The target was the terminase small subunit from Methylococcaceae.

Target sequence: MLIELEKPIKQRDFAALIDVSEARVSRLCKDGIIDPDASAGDMLRAYCAHMREMAAGRNASLAEERAGLAREQRLGQKIRNMQALGEWAPIDNLALALSRVTGQMATEFEAVPMLLKRAWPEISADQLNLVRDQLAKARNLLTSVGRDAIANEAARLVDYIDEFDDGKQTV

Starting binder: MSLIEILLRKAIKFLIKIVKKGDEEEVEENDNDEENKLEYIAASLFLDELEYKYPDIVKEVEEEMEQ

Predicted structure:
Amino acid sequence: MLIELEKPIKQRDFAALIDVSEARVSRLCKDGIIDPDASAGDMLRAYCAHMREMAAGRNASLAEERAGLAREQRLGQKIRNMQALGEWAPIDNLALALSRVTGQMATEFEAVPMLLKRAWPEISADQLNLVRDQLAKARNLLTSVGRDAIANEAARLVDYIDEFDDGKQTV
Amino acid sequence: MSLIEILLRKAIKFLIKIVKKGDEEEVEENDNDEENKLEYIAASLFLDELEYKYPDIVKEVEEEMEQ
């Protein structure tokens, strides 16, 4: 097999070159890791850089590996819980649950100024207001994170439905 | 370390506790409360977004809470 590195290569031939599935090459292109319109040499360089980056991740500390495993276990449990609720939890119900969790965290924050005043009775009103300002910023930050989490989940659900419909036509 | 960062760490710890509580209930197999499952999913989504936005902070809290 003769490969000219300065010329484009079909994804099928590139998959054979690096000994992976065509689906994996397609995913690497979709993720922007490999440019499917680039030369074979550029695609190979991008793949090798990606593999080198992944190998550096495997040299992470034990605590980092445990945190990564915990993240993967959480994803699996999230999917099982969605399946147990039937198809997928309605977005409105998830938004309500996120609002309740945000409220619970905000309640944890409300104790801070009272505890500070008890522990430090000499704290000035100006200093206490600075603390309240920071608590308000933290609450707004968490609210914004919660909105982004819902928006991202809603986008993922739409993409899943679109991929299912496309695949249905190929059978 | 700023007060915002301290409060973020407190929030992350709270969310991790919800996830760990839900894991225990799944092991018991007699939990059919949809509200608890929604709370688990909400906490997990919250943690996922926080891990995306503040990966170093979440990583540090997770490591602190590991035995």

Every structure and outcome here was computed, with no binding measured experimentally.

## Round 1: Tyr40→Phe

Tyr40, in the binder's second helix, rested against the target's Gln77. Replacing it with phenylalanine was predicted to strengthen binding, and this variant became the reference. The ring now also touched target Arg74 and Lys78, whose hydrocarbon stems may suit a ring without a hydroxyl.

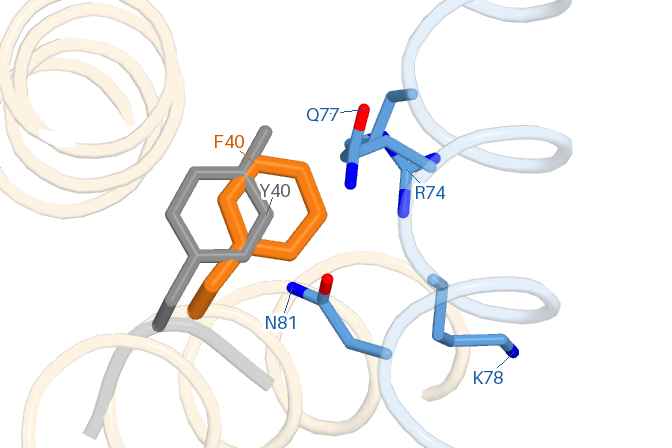
Tyr40→Phe beside target Arg74, Gln77 and Lys78, with the old side chain gray, the new orange and target residues blue. Throughout, dashed lines are the polar contacts of just the one model drawn; the text goes by what most predictions agree on, which may be fewer bonds.

## Round 2: Leu45→Trp/Leu47→Gln

These second-helix leucines touched target Glu153 and Arg74, respectively. Predicted affinity was lower. Gln47 stayed against Arg74 and Trp45 added target Leu94, Ala149 and Ile150, but binder Phe40 lost Arg74. The bulky indole may have displaced its neighbors, though neither replacement was tested alone.

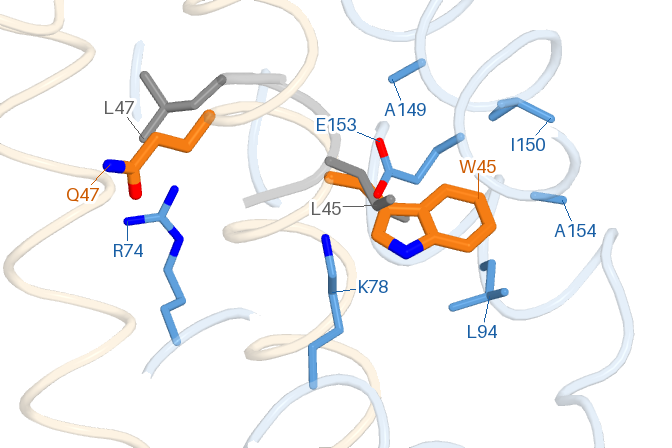
Leu45→Trp/Leu47→Gln with target Arg74, Leu94, Ile150 and Glu153.

## Round 3: Ala11→Gly/Asp23→Glu

In the first helix, Ala11 contacted target Leu142, while Asp23 grazed Gln77. The pair raised predicted affinity and was carried forward as the reference. Gly11 only brushed target Met105 and Phe109, and the longer Glu23 hydrogen-bonded to the backbone of Arg74. Near the binder's N-terminus, Met1, Glu5 and Ile6 gained target Arg45, Arg52 and Leu44, respectively. Either replacement might have helped the helix settle.

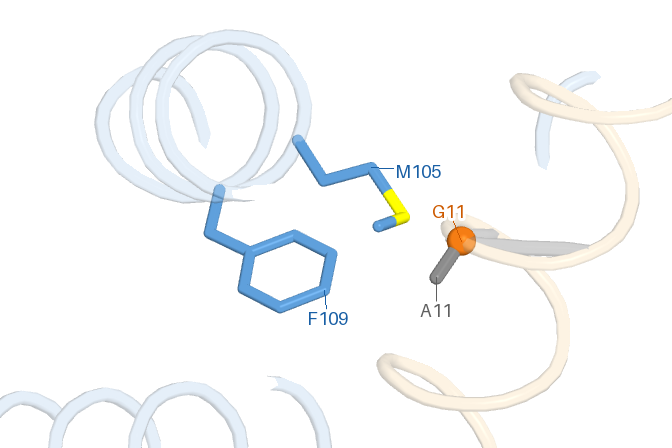
Ala11→Gly near target Met105 and Phe109, with the old binder laid onto the new pose.

## Round 4: Ile4→Gln/Leu38→Glu

Ile4 lay against target Gln134, Lys137 and Ala138, and Leu38 against Leu85 and Leu94. Predicted affinity fell sharply. Both polar newcomers hardly reached the target, suggesting lost hydrophobic packing, and the N-terminal contacts from round 3 disappeared.

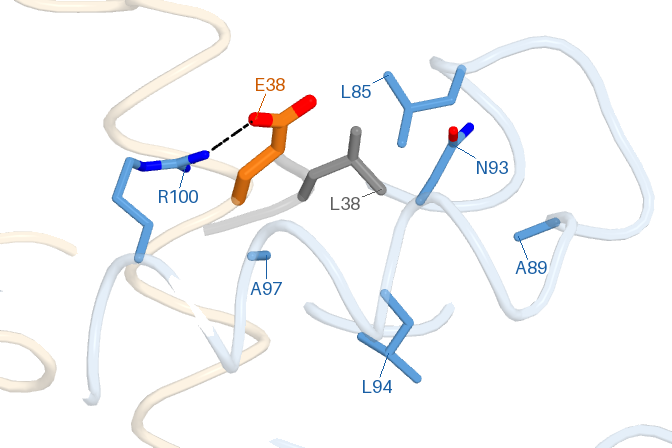
Leu38→Glu near target Leu85, Leu94 and Ala97.

## Round 5: Lys10→Met/Glu66→Asp

Lys10 formed a salt bridge with target Asp19, hydrogen-bonded to the Ala16 and Leu17 backbone, and touched Val112. Glu66, in the third helix, met target Ala63, Arg66 and Ala67. Together the replacements weakened predicted binding. Met10 contacted target Phe109 and Val112 without polar bonds, and Asp66 only skimmed Arg66; either loss could have mattered.

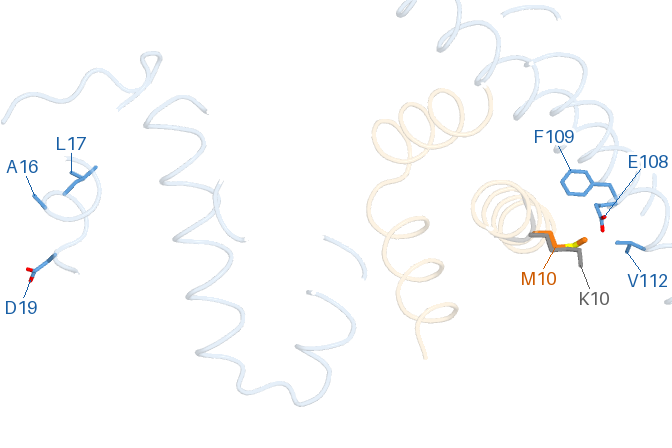
Lys10→Met with target Ala16, Leu17, Asp19, Phe109 and Val112.

## Round 6: Lys10→Met

Here only Lys10, the partner of target Asp19, was replaced. Predicted affinity was again lower. Methionine's packing against target Phe109 and Val112 apparently could not make up for an amino group that supplied both charge and hydrogen bonds.

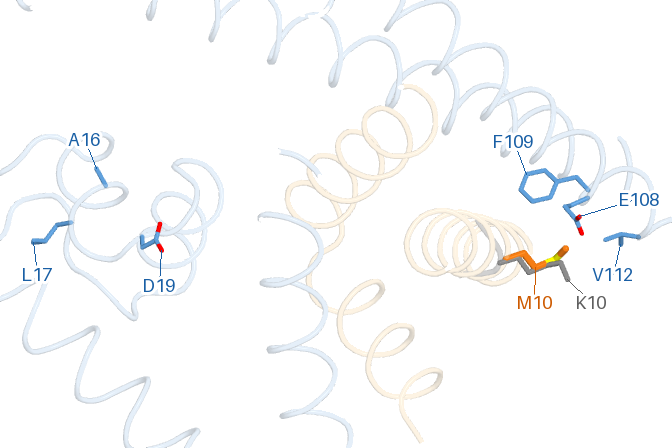
Lys10→Met alone, near target Asp19, Phe109 and Val112.

## Round 7: Ser44→Thr

Ser44, in the second helix, hydrogen-bonded to target Arg74 and touched Lys78. Threonine was predicted to weaken binding greatly. It still touched both residues but lost the hydrogen bonds, perhaps because its extra methyl disturbed their geometry.

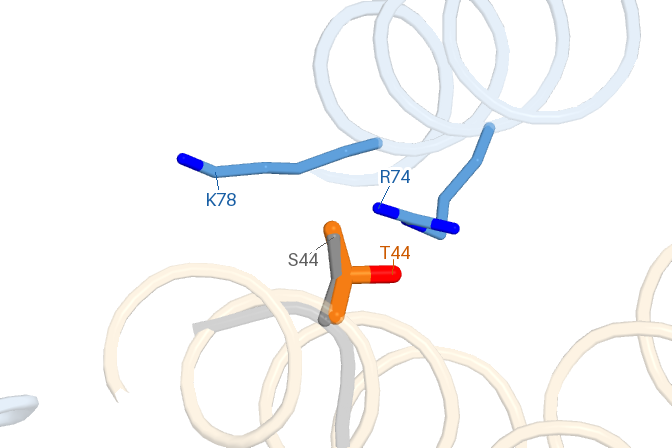
Ser44→Thr beside target Arg74 and Lys78.

## Round 8: Leu7→Asn

Leu7, in the first helix, nestled among target Phe109, Leu135 and Ala138. With asparagine, predicted affinity was much lower. The new side chain lost Ala138 and held an amide against the remaining hydrophobic partners, probably a poor exchange for contact with water.

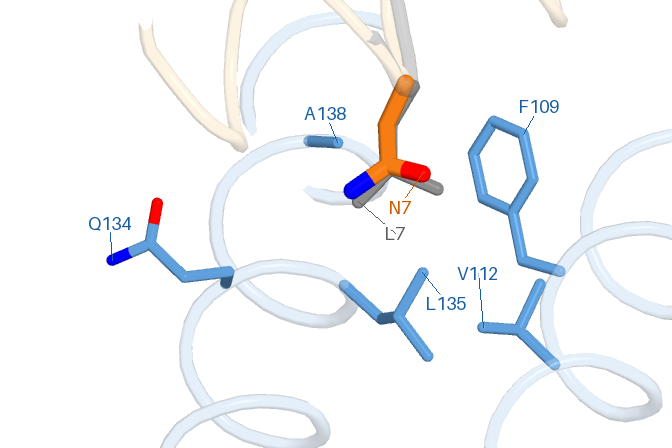
Leu7→Asn among target Phe109, Leu135 and Ala138.

## Round 9: Glu66→Asp

This round isolated the replacement of Glu66, which lay along target Ala63, Arg66 and Ala67. Predicted binding weakened. Asp66 scarcely reached Arg66, and binder Ser44 lost its hydrogen bonds to target Arg74. With charge unchanged, side-chain length probably mattered.

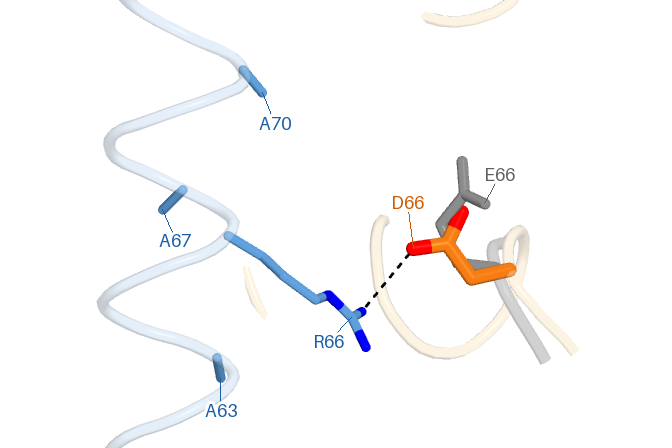
Glu66→Asp near target Ala63, Arg66 and Ala67.

## Round 10: Lys20→Arg/Leu38→Glu

Lys20, in the first helix, had no lasting target contact, whereas Leu38 sat against target Leu85 and Leu94. Predicted affinity dropped steeply. Arg20 also found no partner, and Glu38 traded the leucines for a hydrogen bond to target Asn93. That trade was the likelier cause, although it was not isolated.

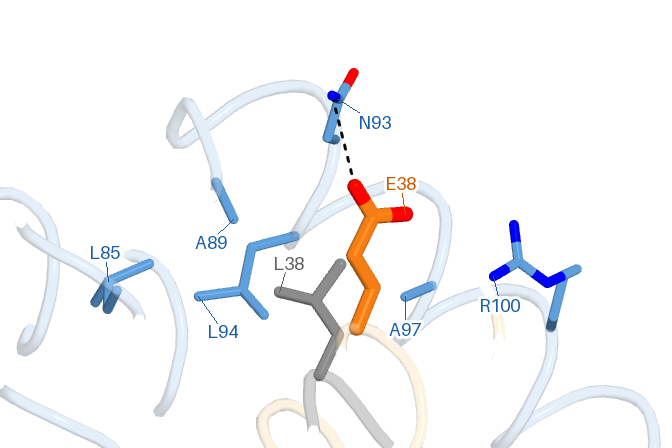
Leu38→Glu with target Leu85, Asn93 and Leu94.

## Round 11: Lys37→Phe

Lys37, in the second helix, ran along target Asn81, Ala84 and Leu85. Phenylalanine gave far lower predicted affinity. The ring left those partners for target Lys78, suggesting that it could not lie where the flexible lysine had.

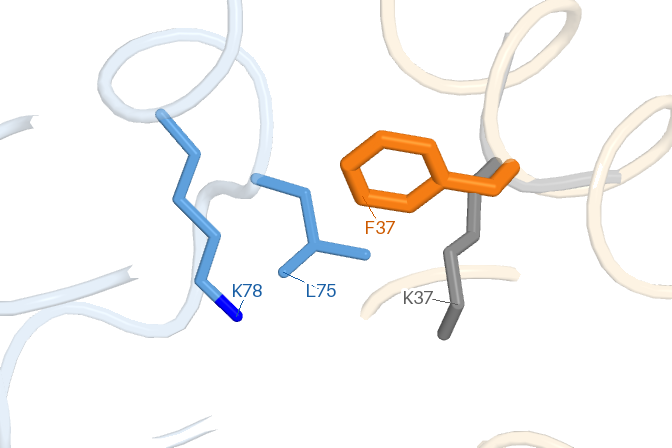
Lys37→Phe near target Leu75 and Lys78, with the old binder laid onto the new pose.

## Round 12: Lys10→His/Lys37→Asp

Lys10 bonded to target Ala16, Leu17 and Asp19, while Lys37 met Asn81, Ala84 and Leu85. The pair was predicted to weaken binding substantially. The binder shifted, with His10 hydrogen-bonding to target Glu108 and Asp37 forming a salt bridge with Lys78. These bonds apparently did not compensate for the long lysines' contacts.

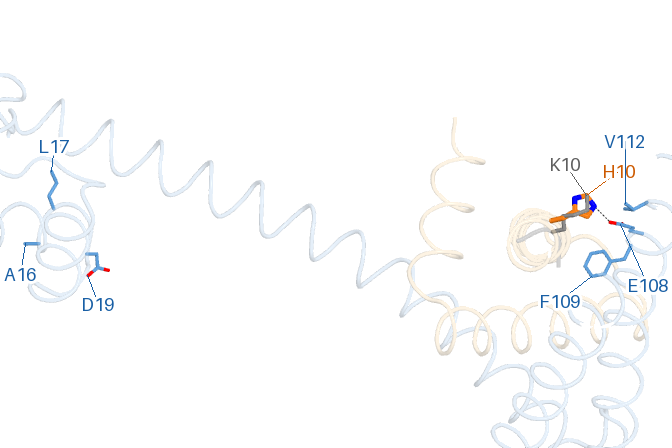
Lys10→His near target Asp19 and Glu108.

## Round 13: Phe14→Asn/Lys59→Phe

Phe14, in the first helix, covered target Gln104, Met105 and Glu108. Lys59, in the third, hydrogen-bonded to the target's Ala55 backbone and paired with Glu64. Predicted affinity was far lower. Asn14 made only glancing contact and Phe59 moved to target Arg66, so lost aromatic packing, lost polar bonds or both could have been responsible.

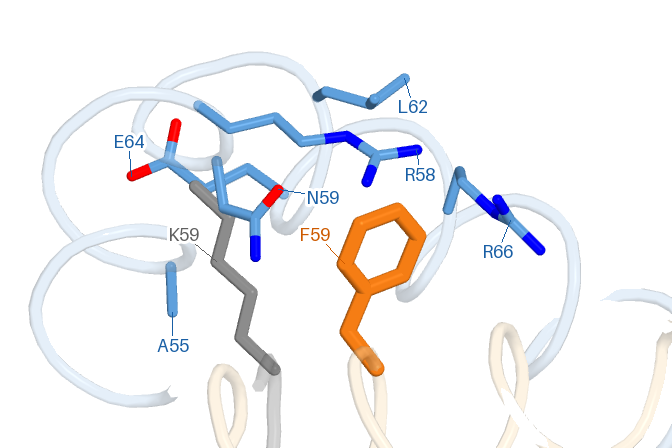
Lys59→Phe with target Ala55, Glu64 and Arg66.

## Round 14: Gly11→Asp/Ala42→Ile

Gly11 brushed target Met105 and Phe109, and Ala42, in the second helix, sat against Ala97 and Leu98. Predicted binding became much weaker. Both new residues touched more: Asp11 added target Leu142, and Ile42 added Leu94, Val101 and Ile150. A charge in hydrophobic surroundings, or crowding at position 42, may have outweighed the extra contact.

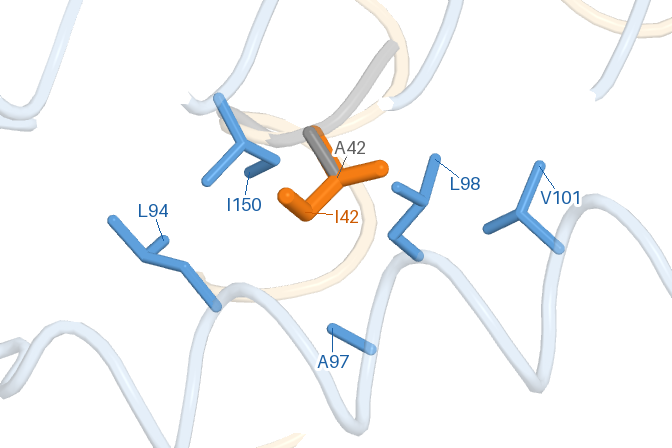
Ala42→Ile among target Leu94, Ala97, Leu98, Val101 and Ile150.

## Round 15: Glu62→Ser/Glu66→Met

In the third helix, Glu62 formed a salt bridge with target Arg71, and Glu66 touched Ala63, Arg66 and Ala67. A large fall in predicted affinity followed. Neither new residue kept a lasting contact. Methionine is long, so this arginine-rich surface may favor negative charge as well as reach.

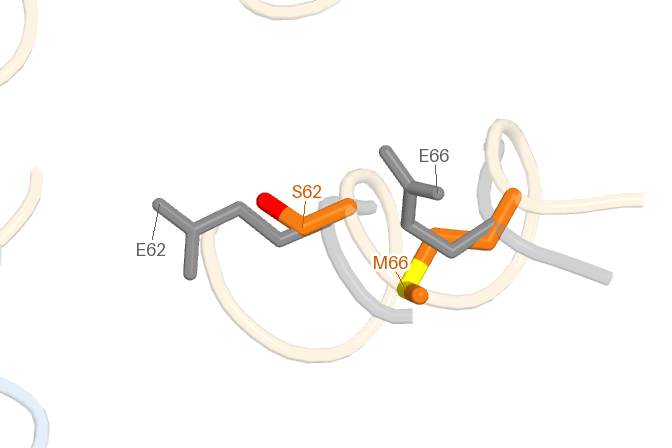
Glu62→Ser/Glu66→Met, with the old binder laid onto the new pose and no target residue close enough to draw.

## Round 16: Arg9→Lys/Ile41→Leu

Arg9 touched target Cys48, near the like-charged Arg52, and Ile41 fitted among Lys78, Asn81, Met82 and Leu94. These conservative replacements lowered predicted affinity markedly. Lys9 lost contact, while Leu41 exchanged target Lys78 and Asn81 for Leu85. The contacts did not clearly explain so large an effect.

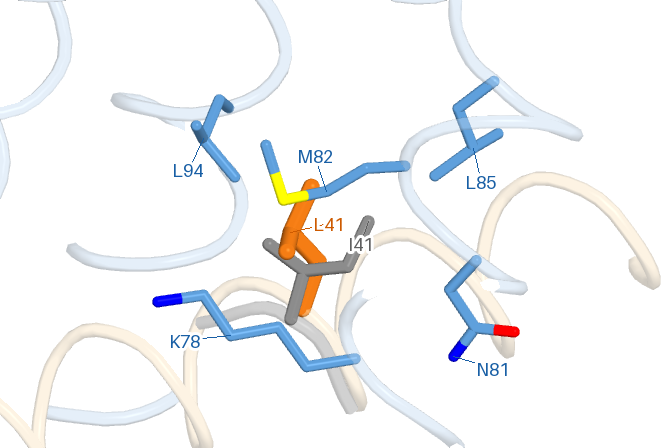
Ile41→Leu among target Lys78, Asn81, Met82, Leu85 and Leu94.

## Round 17: Asp48→Ile/Glu49→Met

In the second helix, Asp48 formed salt bridges with target Arg74 and Lys78. Glu49 hydrogen-bonded to target Asn152 and touched Val145, Asp148 and Ala149. Predicted affinity was much lower, and the binder could not be placed reliably. New contacts were therefore unknown, but removing those polar anchors was a plausible cause.

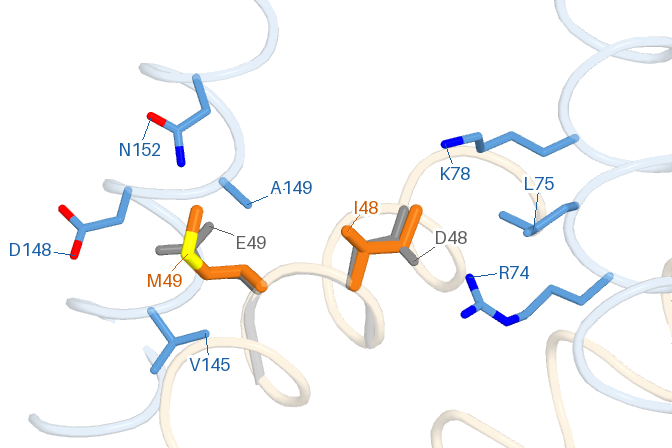
Asp48→Ile/Glu49→Met near target Arg74, Lys78 and Asn152, with the variant laid onto the earlier pose.

## Round 18: Ile4→Gln

Ile4, resting on target Gln134, Lys137 and Ala138, was replaced alone. This was predicted to weaken binding severely. Gln4 merely grazed target Gln134 and Leu141, suggesting that the site needed hydrophobic packing. The N-terminal contacts from round 3 vanished too, but they had done so after many unrelated replacements and said little about this position.

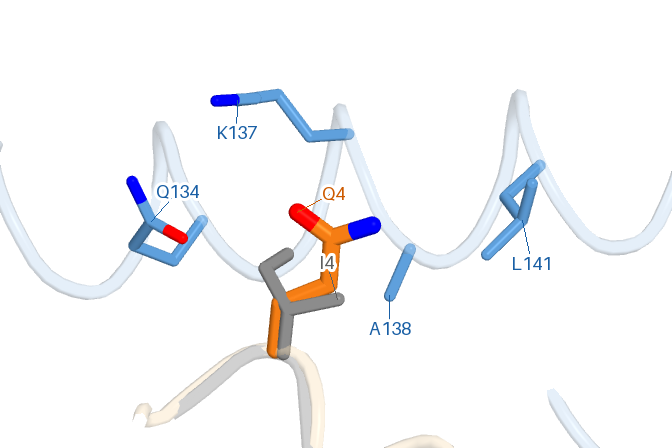
Ile4→Gln near target Gln134, Lys137, Ala138 and Leu141.

## What the predictions favored

The best design came from round 3 and carried Ala11→Gly/Asp23→Glu/Tyr40→Phe. Its interface was modelled with confidence, and its predicted affinity was much higher than the starting binder's.

Final binder: MSLIEILLRKGIKFLIKIVKKGEEEEVEENDNDEENKLEFIAASLFLDELEYKYPDIVKEVEEEMEQ

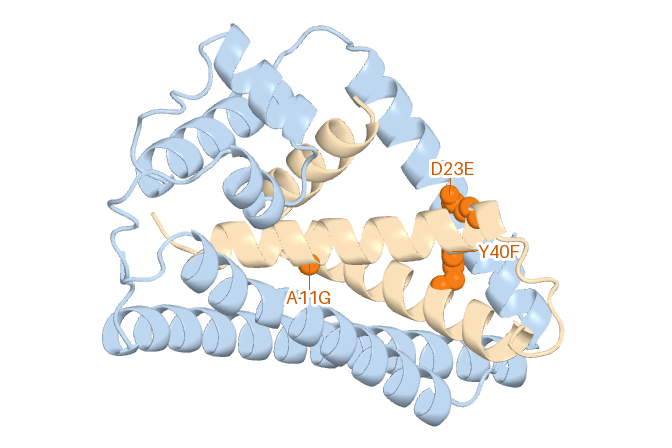
The final complex, with the target pale blue, the binder pale orange and side chains differing from the start as orange spheres.

Single replacements gave the clearest guidance. The predictions favored hydrophobic binder residues at 4 and 7, against the target surface around Phe109 and Ala138, and phenylalanine at 40, beside Arg74 and Lys78. They preferred serine at 44 for bonding to target Arg74, lysine at 10 for Asp19, lysine at 37 along Asn81 to Leu85, and glutamate over aspartate at 66.

Paired replacements suggested, less certainly, keeping binder Phe14, Leu38, Ile41 and Leu45 for packing, small residues at 11 and 42, Glu23 for reach, and Asp48, Glu49, Lys59 and Glu62 for polar bonds. Binder Phe46 also lay in a broad hydrophobic patch around target Leu98, Met105 and Leu142, but was never varied.

The predictions argued against polar groups on hydrophobic patches, removing charged anchors, and adding bulk merely to touch more of the target.